The target is a proteophosphoglycan from Pseudomonadota.

Target sequence: MNTNEKKSVPNLAPYNCGDIDISILANGTWTHDGSPITRMSLVKLFAGVLERDEAGDFWLVTPVEKARIFVEDVPFIAVKMEVEGSNKNQIIHFTTNLDDKVSVGIEHPLVFRSRPNGDQAPYIMIRKGLEAITARQVWYELADLFQYKDSQNSASLGVWSNGLFFSYDSNKDL

Starting minibinder sequence: MDDEFRELLRRYAGQFIRYFERIFDYDEQADETDDPEVREILERYADEDIEEFEEFIREMRELRERFKRQ

Modelled complex:
Amino acid sequence: MNTNEKKSVPNLAPYNCGDIDISILANGTWTHDGSPITRMSLVKLFAGVLERDEAGDFWLVTPVEKARIFVEDVPFIAVKMEVEGSNKNQIIHFTTNLDDKVSVGIEHPLVFRSRPNGDQAPYIMIRKGLEAITARQVWYELADLFQYKDSQNSASLGVWSNGLFFSYDSNKDL
Amino acid sequence: MDDEFRELLRRYAGQFIRYFERIFDYDEQADETDDPEVREILERYADEDIEEFEEFIREMRELRERFKRQ
């Protein structure tokens, strides 16, 4: 009996459990069966295993199993902003509702785009495929940092962080 | 495949959804009971399950880092 065995990479593909009734609402609330999950340690546990696939679906993933969840907009809310330096030497830091901390830069870009409800808002990449939207108060604080880029095109409005300029107008083509 | 990784897979195979459904059930029962002693026990059970699964995640992350280096 010939076995046609390739030398396999270890099977790291988790068993697909299908959908589980867990949602992340646009306001950052996690729900199970429509009821808020109020135990923060459980929410952080779920967030720690959250991934987004190439199709844009969100999954809770362990080495052995995965289950798909619903995310209305993005999984995180940036609830705190801190700024060090100024002008081109500025570094902007965000803290999420689940205590992730990131510095805006090449690894964690800031973009401005429409929310599902049509309003413009800033979004920050937290990790691959997973973003935070700013809370309203944080948006106001960020807007206070807006500067024009010194260039021939004076319409380039945005903010500096980590030596990069993140343009507010970069996503105007709707 | 690392023997530690295989053992971790065996330990938690088939338990992911059962763990989370059990935690949710403990919290629902704790919300429904009028007996504060029963509520405290149920909340402790949920905490213990969360801590156990947090340790699994830490072990998984450590194993994943070792696997990436090889």
């Amino acid at each position: 009996m010939n076995t046609n065995e390739k030398k396999s990479v270890p099977n790291l593909a988790p068993y697909n459990c299908g959908d589980i009734d867990i949602s992340i609402l646009a306001n950052g609330t996690w729900t199970h069966d429509g009821s808020p999950i109020t135990r923060m340690s459980l929410v952080k546990l779920f967030a720690g295993v959250l991934e987004r696939d190439e199709a844009g679906d969100f999954w809770l993933v362990t080495p052995v199993e995965k289950a798909r969840i619903f995310v209305e907009d993005v999984p995180f809310i940036a609830v705190k902003m801190e700024v060090e330096g100024s002008n081109k030497n500025q570094i902007i830091h965000f803290t999420t509702n689940l205590d992730d901390k990131v510095s805006v830069g090449i690894e964690h870009p800031l973009v401005f785009r429409s929310r599902p409800n049509g309003d413009q808002a800033p979004y920050i990449m937290i990790r691959k495929g997973l973003e935070a939207i700013t809370a309203r108060q944080v948006w106001y604080e960020l807007a206070d940092l807006f500067q024009y880029k010194d260039s021939q095109n004076s319409a380039s409005l945005g903010v500096w962080s980590n030596g990069l300029f993140f343009s507010y107008d970069s996503n105007k083509d709707l | 495949m690392d023997d530690e990784f295989r053992e971790l897979l065996r330990r938690y195979a088939g338990q992911f959804i059962r763990y989370f459904e059990r935690i949710f059930d403990y919290d629902e029962q704790a919300d429904e009971t009028d007996d504060p002693e029963v509520r405290e026990i149920l909340e402790r059970y949920a905490d213990e399950d969360i801590e156990e699964f947090e340790e699994f995640i830490r072990e998984m992350r450590e194993l994943r880092e070792r696997f990436k280096r090889q």

All structures and outcomes here are computed, not measured: each verdict on binding comes from assessing a predicted interface.

## Step 1: Positions 1 and 50

Q: What does M1G/I50H do to the starting design?

A: It ranks worse, so the start remains the working design. The binder's M1 has no stable contact, whereas its I50, in helix 3, rests against target R39, S41 and L42. Polar histidine may suit that spot poorly, but the variant cannot be placed reliably on the target, leaving the cause uncertain.

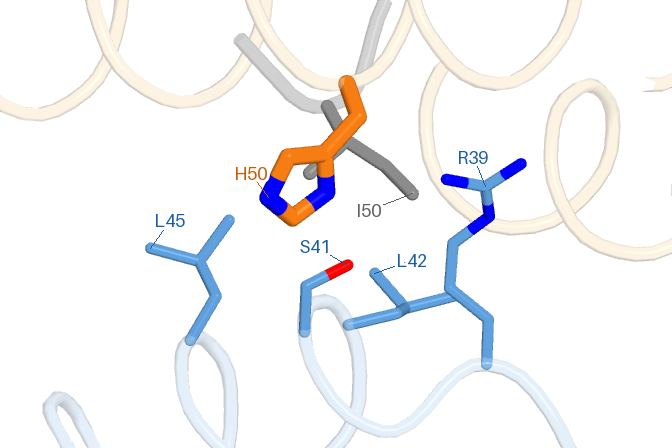
I50H beside target R39, S41, L42 and L45, with the old side chain gray, the new one orange and target residues blue. Here and below, any dashes link polar atoms that lie close in one sampled model; a bond that most other predictions lack is treated as absent in the text.

## Step 2: Positions 13 and 15

Q: How does A13K/Q15M fare?

A: It is predicted to bind better and becomes the working design. In the binder's loop, A13 makes no lasting contact, while K13 reaches target Y15, plausibly laying its long carbon chain against the ring. Binder position 15 only grazes target E65 with either residue. Elsewhere, binder R64 meets target P63, and binder E21 loses its hydrogen bond to target H32.

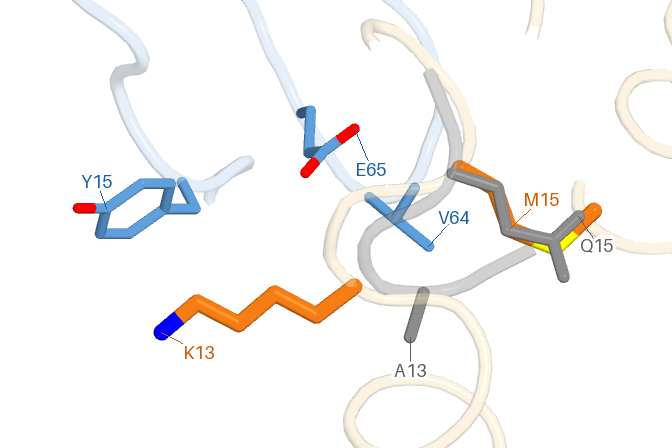
A13K and Q15M near target Y15, V64 and E65.

## Step 3: Positions 24 and 43

Q: What follows from F24W/E43D?

A: The pair comes out ahead in the prediction, and both swaps are kept. In helix 2, W24 retains target H32 and I37, adds S35, and gives up L42 and F46, while binder F20 gains target I22, H32 and L42. In helix 3, D43 forms a salt bridge with target R39, which E43 merely brushed. Either the rearranged rings or the charge pairing could explain the gain.

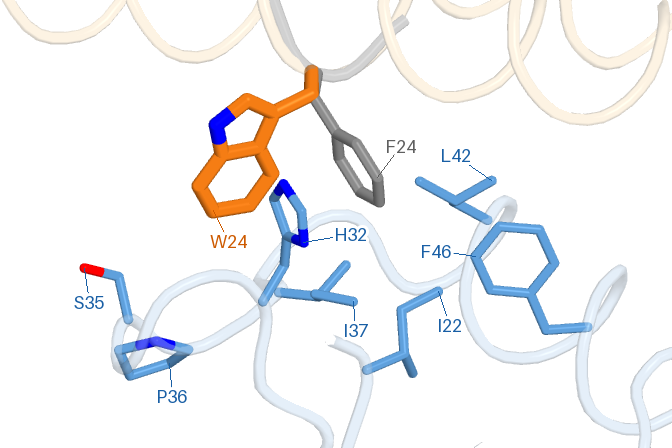
F24W with target H32, S35, I37, L42 and F46 among its surroundings.

## Step 4: Positions 16 and 57

Q: How does the calculation treat F16Y/I57K?

A: It strongly disfavors the pair, which is dropped. Binder F16 sits in a largely hydrophobic site formed by target I20, F46, L60, E65 and A67, and binder I57 leans on target T62. Burying a hydroxyl or a charge could be costly, but no dependable bound arrangement emerges to test that idea.

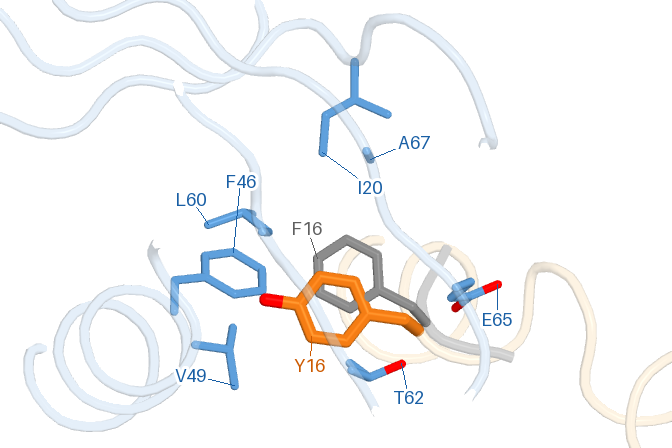
F16Y among target residues including I20, F46, L60 and E65.

## Step 5: Positions 9 and 16

Q: What is the effect of L9M/F16M?

A: This variant ranks better and takes over as the working design. In helix 1, M9 touches target L12 and V64, as L9 did. M16 keeps target F46, L60 and the backbone hydrogen bond to E65, trading I20 and A67 for K66. Flexible, nonpolar methionine may settle into this site more easily than a ring, though the swaps are not separated.

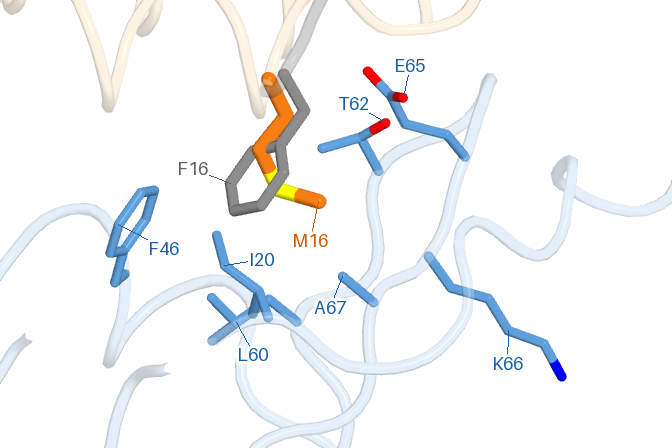
F16M near target F46, L60, E65 and K66.

## Step 6: Positions 6 and 54

Q: What does R6L/E54L change?

A: It is predicted to be harmless, with no real gain, and is not kept. Binder position 6 still lies against target P10, and position 54 against target L45. The carbon portions of arginine and glutamate may already supply what leucine offers there.

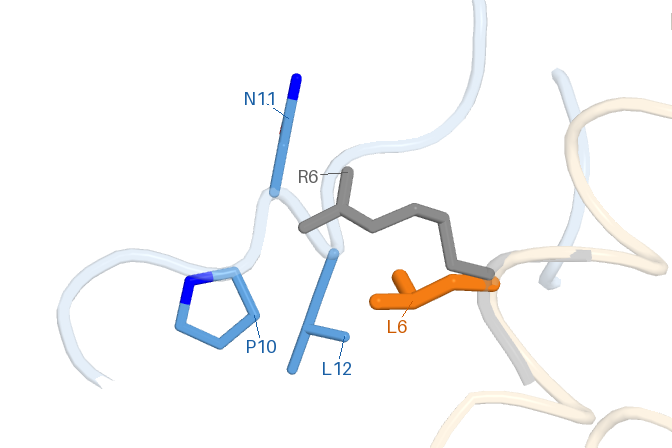
R6L beside target P10, N11 and L12.

## Step 7: Positions 12 and 20

Q: Where does Y12N/F20L land?

A: It ranks about level, so the working design stands. Binder position 12 only skims target V64 and E65, before and after. L20 holds on to target I20, I22, H32 and F46 but no longer reaches I37 or L42, and binder E21 regains its hydrogen bond to target H32. Leucine apparently fills enough of this greasy hollow.

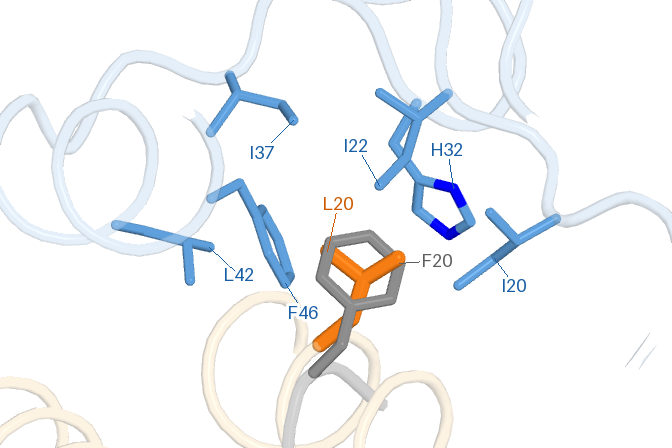
F20L amid target I20, I22, H32, I37, L42 and F46.

## Step 8: Positions 24 and 47

Q: What happens with W24G/D47E?

A: The pair is predicted to bind worse and is set aside. Glycine forfeits the tryptophan's contacts with target H32, S35 and I37, and may also loosen helix 2. In helix 3, E47 preserves the salt bridge to target R39 and adds a hydrogen bond to S41, so the missing ring is the likelier cause.

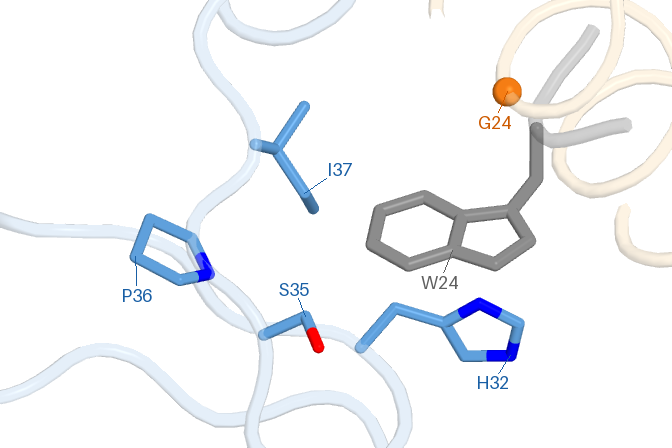
W24G next to target H32, S35, P36 and I37.

## Step 9: Positions 13 and 61

Q: How does K13V/R61M compare?

A: The prediction is essentially unchanged, and neither swap is adopted. Binder V13 still meets target Y15, and M61, like R61, meets target P63. Binder Y12 gains target V64 while binder M9 slips off L12 and V64. Neither positive charge appears essential.

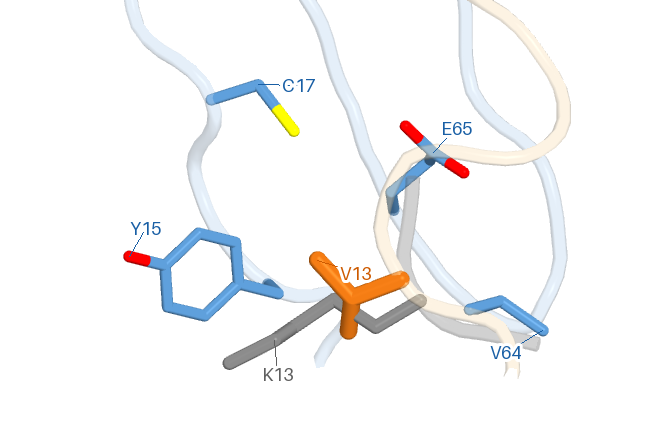
K13V near target Y15, C17, V64 and E65.

## Step 10: Positions 13 and 46

Q: What comes of K13E/A46M?

A: It falls behind in the prediction and is discarded. Binder position 13 still touches target Y15, and position 46 still touches target R39, but binder D47 loses its salt bridge to that arginine. The bulkier methionine may disturb the pairing, or E13 may be repelled by nearby target E65.

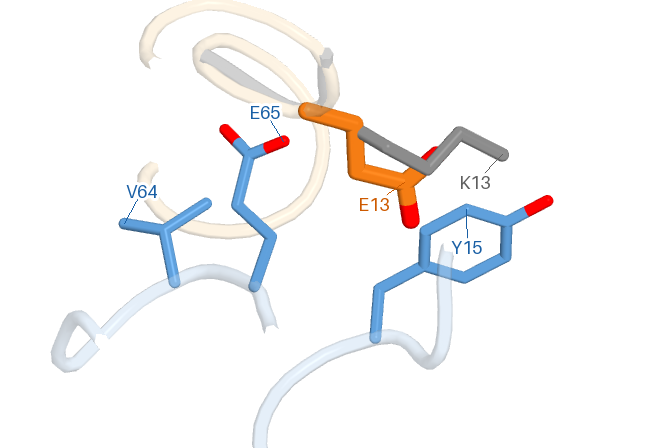
K13E with target Y15, V64 and E65.

## Step 11: Positions 27 and 47

Q: What is the verdict on D27K/D47N?

A: It ranks far worse, leaving the working design as it is. Both binder aspartates form salt bridges with target R39. Afterward, K27 only grazes target P36 and T38, and neutral N47 offers R39 just a hydrogen bond. Stripping negative charge from around the arginine, while adding a positive one, probably explains the drop.

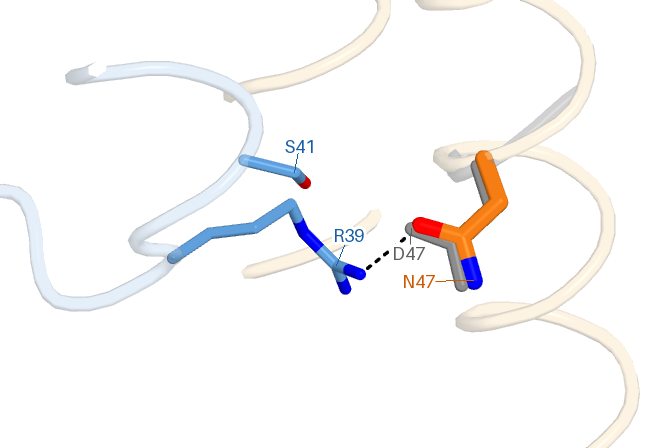
D47N beside target R39 and S41.

## Step 12: Positions 17 and 23

Q: What does I17V/I23L do in helix 2?

A: It is predicted to be very harmful and is not carried forward. Binder I17 rests on target I20, which the shorter valine hardly reaches. Binder position 23 contacts target L42 with either residue. A close fit may matter here, but these small contact changes do not account for so large a loss.

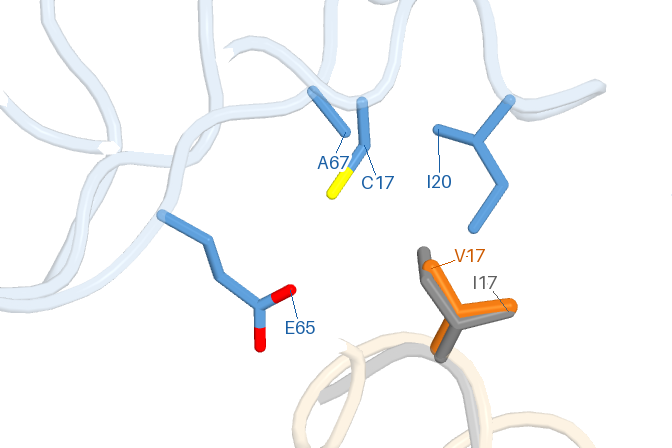
I17V near target C17, I20, E65 and A67.

## Step 13: Positions 12 and 20

Q: How is Y12I/F20I judged?

A: The calculation heavily disfavors it, so it is dropped. Binder I12 gains a firmer contact with target V64, but isoleucine at binder position 20 keeps only target I22 and F46. Binder M16 and I17 also lose target F46 and I20, respectively. Since leucine was tolerated at position 20, shape may be the issue: isoleucine branches closer to the backbone.

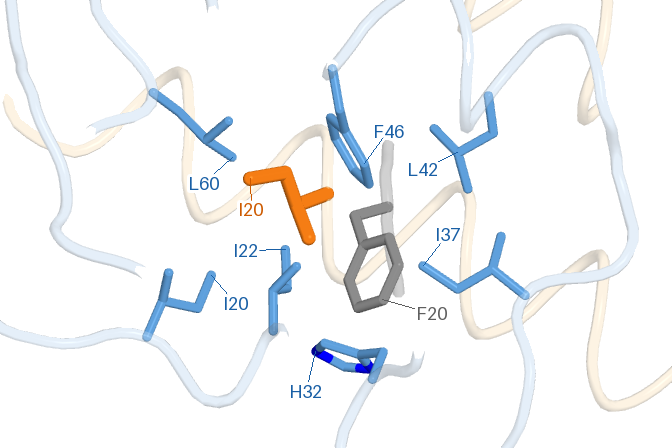
F20I among target residues including I20, I22, H32 and F46.

## Step 14: Positions 20 and 27

Q: What results from F20A/D27E?

A: It is predicted to bind much worse, and the working design stays. Binder A20 scarcely reaches target F46 and loses the phenylalanine's other partners. Binder E27 maintains the salt bridge with target R39, which points to the emptied hydrophobic hollow as the probable cause.

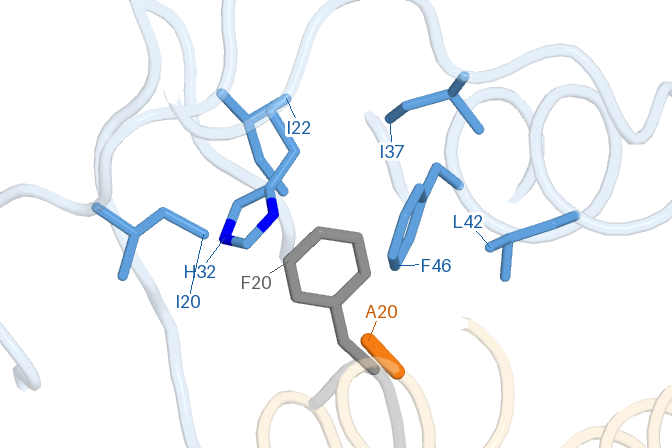
F20A facing target I20, I22, H32, I37, L42 and F46.

## Step 15: Positions 47 and 64

Q: How does D47E/R64K turn out?

A: It ranks better, and both swaps join the working design. As in step 8, the longer E47 pairs with target R39 and also hydrogen-bonds to S41. Binder K64 keeps the arginine's packing and backbone hydrogen bond with target L12 but lets go of P63. The added bond to S41 is a plausible benefit, although D47E is never tried alone.

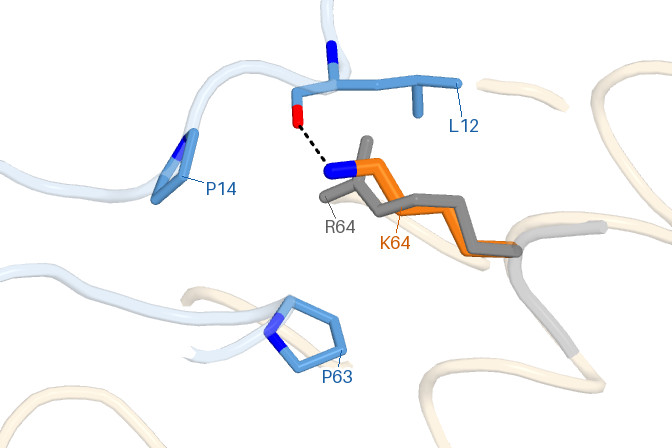
R64K beside target L12, P14 and P63.

## The resulting design

The best design overall carries L9M/A13K/Q15M/F16M/F24W/E43D/D47E/R64K. It ranks far better than the start, and its interface is predicted with confidence.

Final sequence: MDDEFRELMRRYKGMMIRYFERIWDYDEQADETDDPEVREILDRYAEEDIEEFEEFIREMRELKERFKRQ

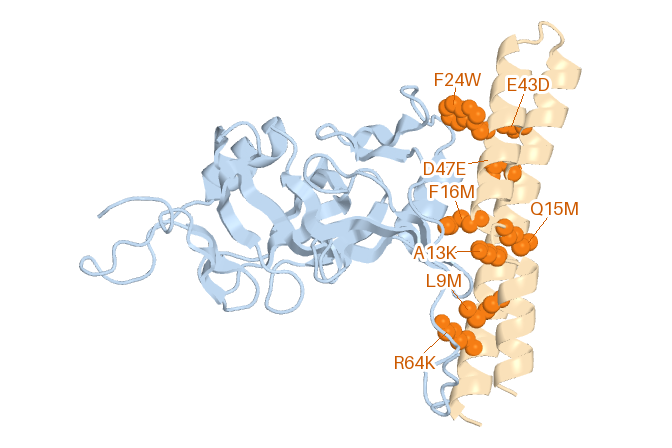
The whole final complex, with the target pale blue, the binder pale orange and side chains that differ from the start as orange spheres.

## What this target wants

The predictions favor a hydrophobic face on binder helix 2: methionine at 16 against target F46 and L60, isoleucine at 17 and 23, phenylalanine or leucine at 20, and a large ring at 24 over target H32 and I37. The backbone of binder residues 14 to 16 hydrogen-bonds to target E65.

They also favor acidic side chains at binder positions 27, 43 and 47 around target R39, with glutamate at 47 reaching S41. Nonpolar binder I50 and I57 cover target L42, L45 and T62, while lysine or valine at binder position 13 suits target Y15.

Because every swap comes paired, the warnings are inferences. The calculations argue against more polar residues at binder positions 16, 50 and 57, alanine or isoleucine at 20, glycine at 24, altering 17 and 23 together, and removing the negative charges that face target R39.